The starting design is a nanobody against 3-hydroxyanthranilic acid dioxygenase from Haploplasma. The structures and binding effects described here, however plausible, are computed predictions rather than measurements.

Target: MKLIETYEYNNEGYLKLFSYKEWRIAMLNYIDELDINNINHVEAHQETDEVFVLLEGKCQMILYCSERSEFEIVNLEKNKIYNIPSGVYHNHTLSNDAKVLIVEQENTDSLNSIRKYFTTEEKQKLYEIWRIKNEV

Starting nanobody: EVQLVESGGGLVQPGGSLRLSCAASDYTFSSYSFGWYRQAPGKGREFVAAIYPGGSTSYADSVKGRFTISRDNSKNTVYLQMNSLRAEDTAVYYCAAEHERRPNKLYWGQGTQVTVSS

Predicted complex (target, then binder):
């Protein structure tokens, strides 16, 4: 038995690395589903916060306030810890070289989350915000 | 890419039971989470139940105690056992799947009609 366990993940997509009690640690790398042109929804996890830590590349957090019907985009920075509280609608885009550490409760995915698909107008509004954010 | 085909819908009286099946066309079946959603006329799709690769489950409050989701990895099939059916359970029921490695992408079946009426 090793005294220290080491985990890494260099393939595409999401991988659960390990769990302790209710919490799991996962890695999220680029997949085509996380390109802005393929983002057509946001979702809210009802039973967990979700922590994001950018390790490499770029990650943009997409946030949606249902009360105001407004989007916000936050560019994640290295060396910061971002917590999405339970019930907050979010999604994200990744650059091709992105590596993101995720901490969240076990047994959380899209199937037990509340998902909101964009109307045509909402998708256009999101894309305008995204374009402005990326032109600077 | 997984393809999903639902079956087992039909007409049933209140208090009755039905068992829905969802056949999946991907030999990596064990790496998917599966769920059931339903859509009543004029309403959005609503979550019913989910089962994860490890076998744990979750349910909407409206169906807890009446519905049971299960999976048989040897048959690449997901089931929804629906007991004590009520008129408000009338809907088209859709099977959904998400691969554990590819968040954001949900795959959907074509749906099967369940009608609960006396």
């Amino acid at each position: 038995m090793k005294l220290i366990e080491t985990y890494e993940y260099n393939n595409e997509g999401y991988l659960k690395l390990f769990s302790y009690k209710e919490w799991r640690i996962a890695m999220l790398n680029y997949i085509d589903e996380l390109d802005i042109n393929n983002i057509n929804h946001v979702e809210a996890h009802q039973e967990t916060d979700e922590v994001f830590v950018l390790l490499e590349g770029k990650c943009q957090m997409i946030l949606y306030c249902s009360e105001r019907s407004e989007f916000e985009i936050v560019n994640l920075e290295k060396n910061k810890i971002y917590n999405i509280p339970s019930g907050v609608y979010h999604n994200h885009t990744l650059s091709n070289d992105a590596k993101v550490l995720i901490v969240e409760q076990e047994n959380t995915d899209s199937l037990n989350s509340i998902r909101k698909y964009f109307t045509t107008e909402e998708k256009q509004k999101l894309y305008e915000i995204w374009r402005i954010k990326n032109e600077v | 890419e997984v393809q999903l085909v639902e079956s087992g819908g039909g007409l049933v009286q209140p208090g009755g039971s039905l068992r829905l099946s969802c056949a999946a066309s991907d030999y990596t079946f064990s790496s998917y989470s599966f769920g059931w959603y339903r859509q009543a006329p004029g309403k959005g799709r609503e979550f019913v139940a989910a089962i994860y690769p490890g076998g744990s489950t979750s349910y909407a409050d409206s169906v807890k105690g009446r519905f049971t989701i299960s999976r048989d990895n040897s048959k690449n099939t997901v089931y929804l056992q629906m007991n004590s059916l009520r008129a408000e359970d009338t809907a088209v029921y859709y099977c959904a799947a998400e691969h554990e490695r590819r968040p954001n992408k949900l795959y959907w079946g074509q749906g099967t009609q369940v009608t609960v009426s006396s």

Numbering runs sequentially along each chain, not by an antibody scheme. The nanobody's CDR1, CDR2, framework F47 and parts of CDR3 gather around the target's N107–N112 loop. The middle of CDR3 reaches toward target E12, Y14, I31 and E33. All substitutions are in the nanobody, and each variant is compared with the current lead.

Problem: S58 in CDR2 only grazes target N112. Is the S58→N variant predicted to bind less or more avidly than the starting design?

Solution: About equally avidly. Asparagine also just brushes N112, so the larger polar group seems to add nothing. Serine stays.

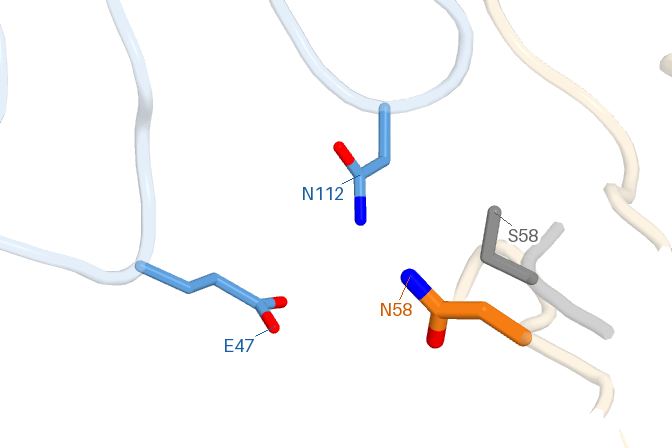
S58→N near target E47 and N112, with the old side chain gray, the new one orange and target residues blue. The close-ups each come from a single predicted structure, whose polar contacts are dashed; the text follows the consensus of the predictions, so the two can differ.

Problem: In CDR3, P103 rests on target Y14 and I31, and L106 on target S110, L111 and R115. Good or bad for predicted binding: P103→R with L106→I?

Solution: Good, and this becomes the lead. R103 keeps the Y14 contact and adds backbone hydrogen bonds to target E33 and R115, despite lying near the target's positive R24. I106 keeps leucine's partners. The added bonds may help, but neither substitution can be credited alone.

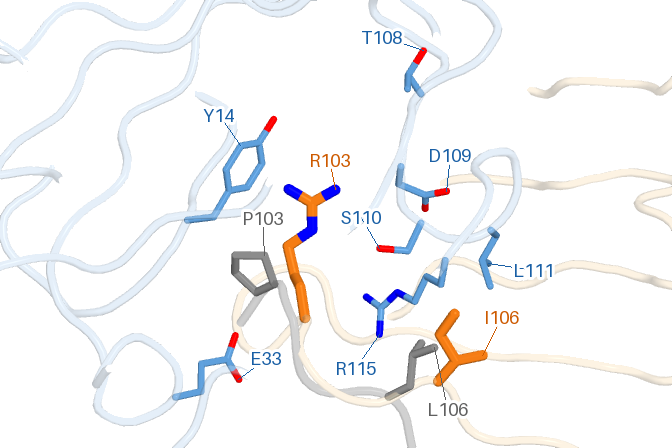
P103→R and L106→I with target Y14, E33, T108–L111 and R115.

Problem: In CDR2, Y52 lies across target N107–D109 and hydrogen-bonds to target N112 and the N107 backbone, while T57 skims N107. What is the predicted effect of Y52→S with T57→S?

Solution: Decline. S52 has no lasting contact, S57 still skims N107, and binder S56 loses its bond to that residue. Lost bulk at 52 is the likely cause, though the paired change leaves this uncertain. Both are dropped.

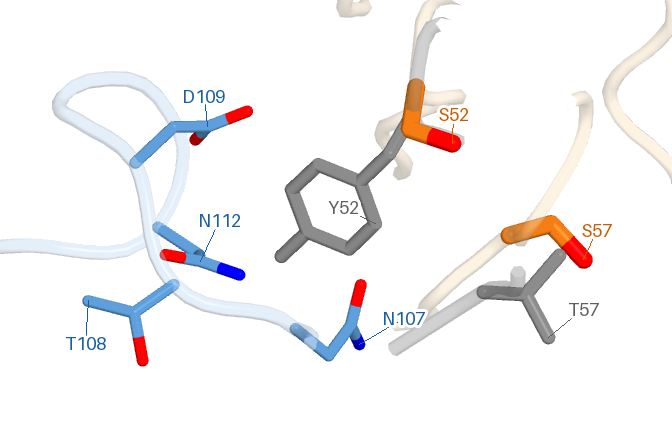
Y52→S and T57→S with target N107–D109 and N112.

Problem: Suppose Y52, still covering target N107–D109, undergoes Y52→W. What is expected to happen to binding?

Solution: It stays about put. Tryptophan covers the same stretch and trades tyrosine's hydrogen bonds for one to D109, suggesting that either ring can do the job. The lead keeps tyrosine.

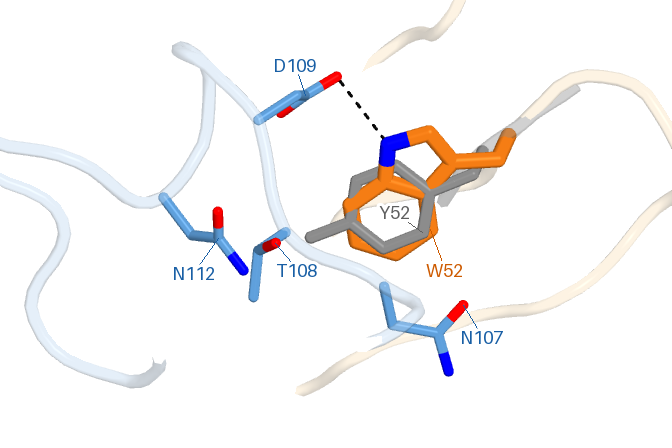
Y52→W with target N107–D109 and N112.

Problem: A96, at the base of CDR3, hardly reaches target L111. Is the A96→V variant predicted to bind less or more avidly than the current lead?

Solution: More avidly, and it takes over as lead. Valine sits against L111, probably filling nonpolar space that alanine leaves open.

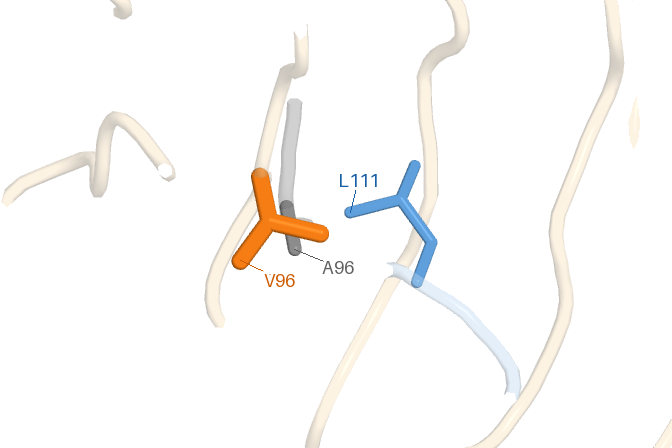
A96→V with target L111.

Problem: N104 in CDR3 touches target E33 and H41, with backbone hydrogen bonds to target E33 and R115. K105 only brushes those last two. Good or bad for predicted binding: N104→D with K105→D?

Solution: Very bad, and both are discarded. No reliable binding arrangement emerges. Negative charges beside the target's acidic E33 plausibly repel it, but the substitutions' separate effects are unknown.

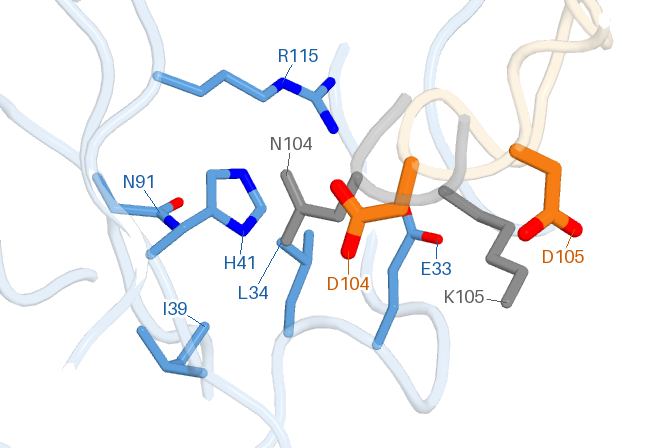
N104→D and K105→D with target E33, L34, I39, H41, N91 and R115.

Problem: R102 in CDR3 leans on target I31 and forms salt bridges with target D32 and E33. How would you sum up the predicted effect of R102→P?

Solution: Steep decline. The variant cannot be placed on the target with confidence. Proline removes the charge matching this acidic patch and may also distort the loop. Arginine stays.

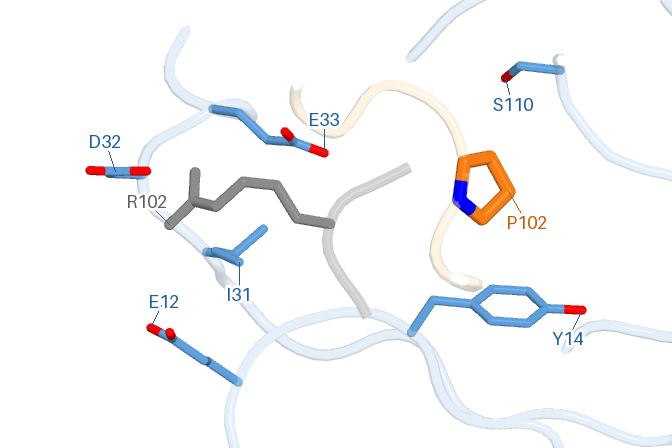
R102→P laid onto the earlier design's pose, with target E12, Y14, I31–E33 and S110.

Problem: R103 lies against target Y14, and its backbone bonds to target E33, S110 and R115. What is expected to happen to binding with R103→S?

Solution: It decreases sharply, with no dependable pose, so R103 remains. Serine may be too small to cover Y14, which both proline and arginine reach.

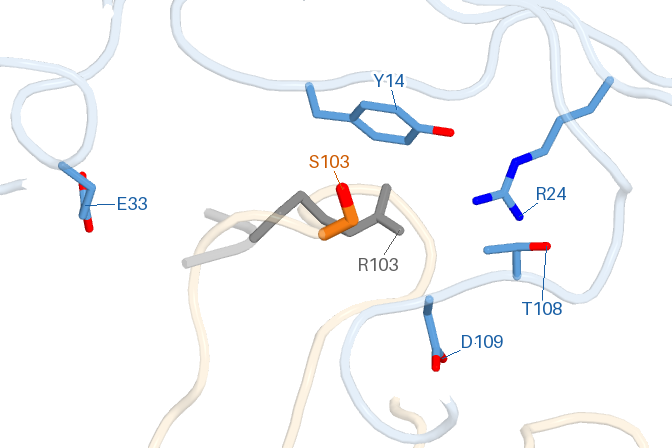
R103→S with target Y14, R24, E33, T108 and D109.

Problem: E98 in CDR3 hydrogen-bonds to target S110 and contacts target L111 and the similarly charged D109. Is the E98→Q variant predicted to bind less or more avidly?

Solution: More avidly, making it the new lead. Glutamine preserves the bonds to S110's side chain and backbone and still meets L111. Removing the charge probably relieves repulsion from D109.

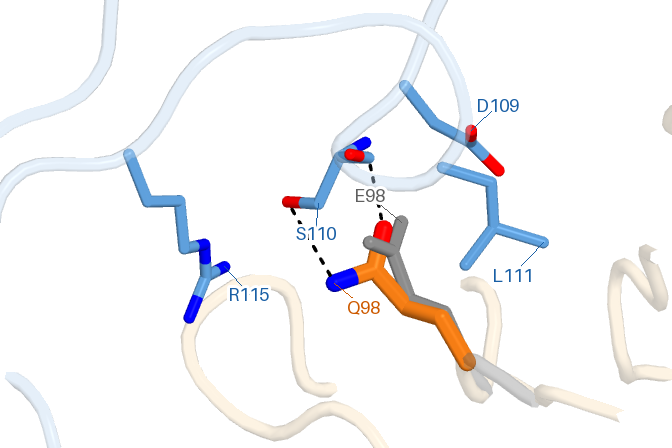
E98→Q with target D109–L111 and R115.

Problem: F34 in CDR1 makes only glancing contact with target L111. Good or bad for predicted binding: F34→G?

Solution: Good, and glycine is carried forward. Its own contact is just as faint, so direct contacts do not explain the gain. The neighbouring CDR2 may resettle: A50 now meets target L111, and the T57 backbone bonds to target N107.

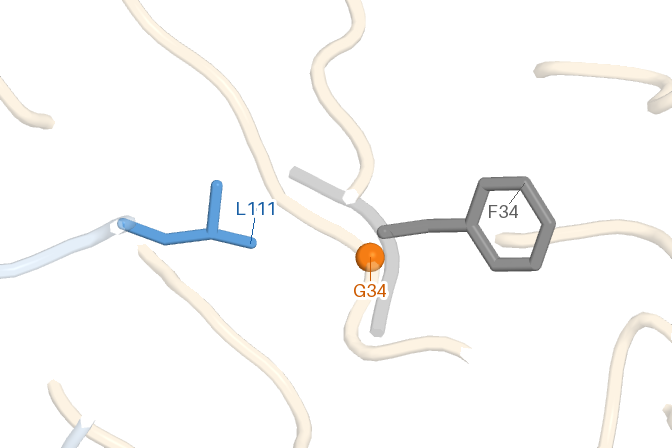
F34→G with target L111.

Problem: K105 lies at the fringe of target R115. What is the predicted effect of K105→I?

Solution: Negligible. Isoleucine only skirts target E33 and R115, suggesting that this side chain contributes little. The lead keeps lysine.

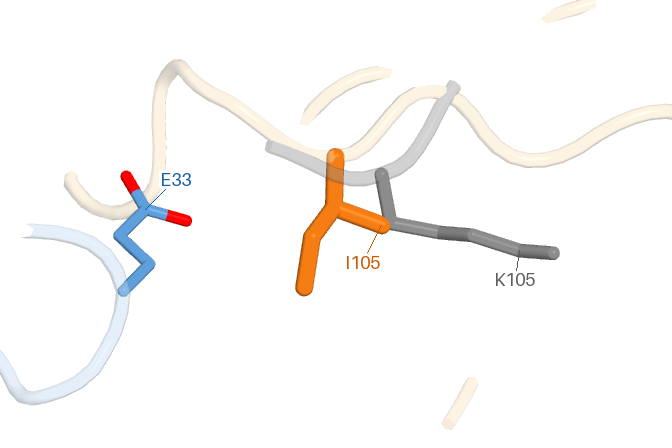
K105→I with target E33.

Problem: Y52 spans target N107–D109 and bonds to target N107 and N112. If Y52→M is introduced, what is expected to happen to binding?

Solution: It increases, and this is the new lead. Methionine covers the same stretch without those hydrogen bonds. Taken with serine and tryptophan, this suggests that coverage matters more than bonding here, and that a flexible chain may fit better than a ring.

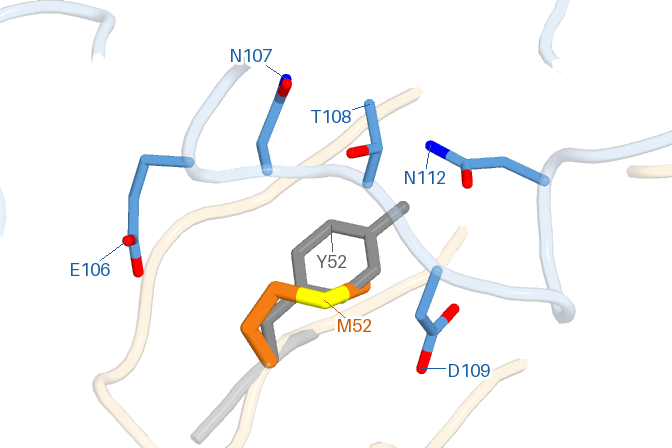
Y52→M with target E106–D109 and N112.

Problem: S33 in CDR1 hydrogen-bonds to target D109. Is the S33→A variant predicted to bind less or more avidly than the current lead?

Solution: Much less avidly, so serine stays. Alanine cannot make the bond and merely grazes target L111, while binder M52 loses contact with target N107 and T108. The hydroxyl probably helps hold the target loop in position.

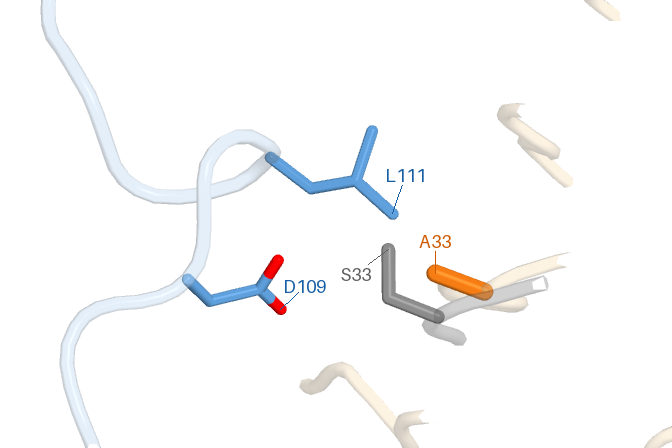
S33→A with target D109 and L111.

Problem: A97 in CDR3 is only just in contact with target L111. Good or bad for predicted binding: A97→W?

Solution: Very bad, and it is not kept. Tryptophan finds no stable target partner, and binder I106 loses target S110. The large ring may disturb the base of CDR3, though the contacts alone hardly explain so large a drop.

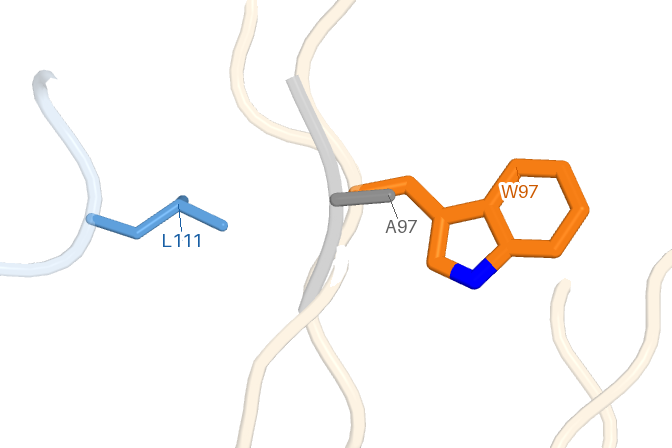
A97→W with target L111.

Problem: R101 in CDR3 pairs with target Y14 through a backbone-to-backbone hydrogen bond. What is the predicted effect of R101→Y?

Solution: Decline. Tyrosine settles on target L15 and the bond disappears. The ring may shift the backbone out of register, so the lead retains arginine.

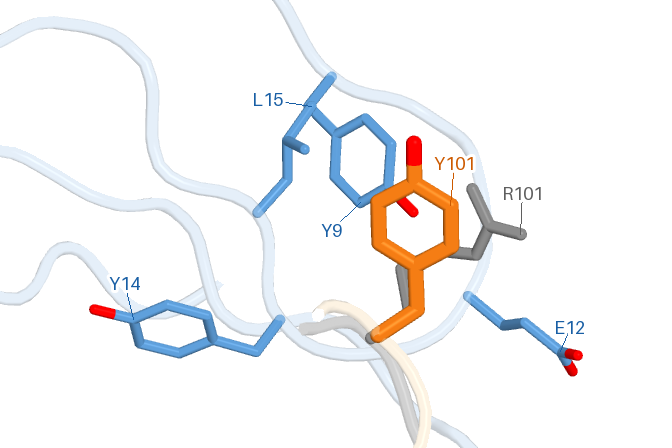
R101→Y with target Y9, E12, Y14 and L15.

Problem: S58 now hydrogen-bonds to target N112. What is expected to happen to binding with S58→Y?

Solution: It decreases sharply, and serine is retained. Tyrosine gives up the bond and lies on target N107, while binder M52 and S56 lose their packing there. Since asparagine was tolerated earlier, the ring's bulk probably crowds them out.

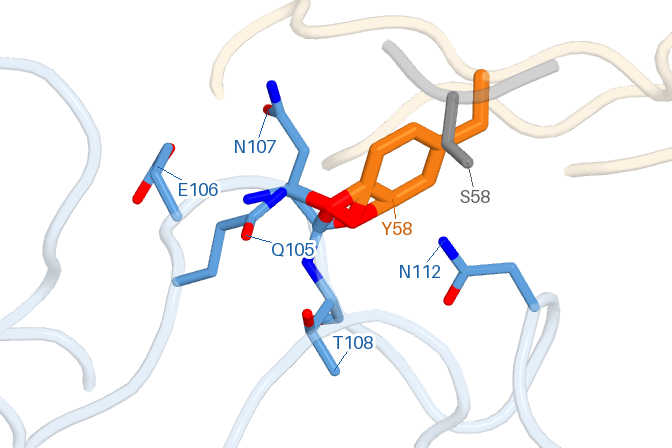
S58→Y with target Q105–T108 and N112.

The best design carries F34→G, Y52→M, A96→V, E98→Q, P103→R and L106→I. It is predicted to bind far better than the start, with a confidently modelled interface.

Final nanobody: EVQLVESGGGLVQPGGSLRLSCAASDYTFSSYSGGWYRQAPGKGREFVAAIMPGGSTSYADSVKGRFTISRDNSKNTVYLQMNSLRAEDTAVYYCVAQHERRRNKIYWGQGTQVTVSS

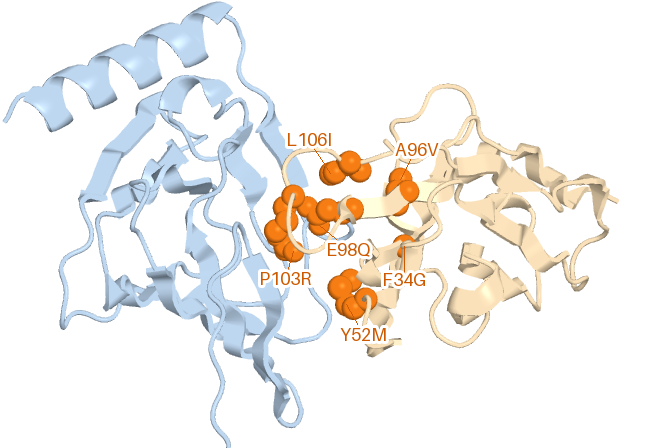
The final complex, with the target pale blue, the nanobody pale orange and side chains that differ from the start as orange spheres.

On the target's N107–N112 loop, the predictions favor a close fit with little negative charge nearby. Binder S33 offers a hydroxyl to target D109, neutral Q98 bonds to target S110, and flexible M52 covers target N107–D109. Binder V96, Y37 and F47 give target L111 nonpolar company, while compact S58 reaches target N112.

At the target's acidic patch of E12, D32 and E33, they favor the positive charge of binder R102. Around it, binder R101 pairs with the backbone of target Y14, R103 covers Y14, and the backbones of R103 and N104 bond to target E33 and R115.

The predictions argue against acidic residues at binder 98 or at 104 and 105 together, proline at 102, and bulky rings at 58, 97 or 101. They also disfavor losing the hydroxyl at 33 and shrinking 103, or probably 52, to serine.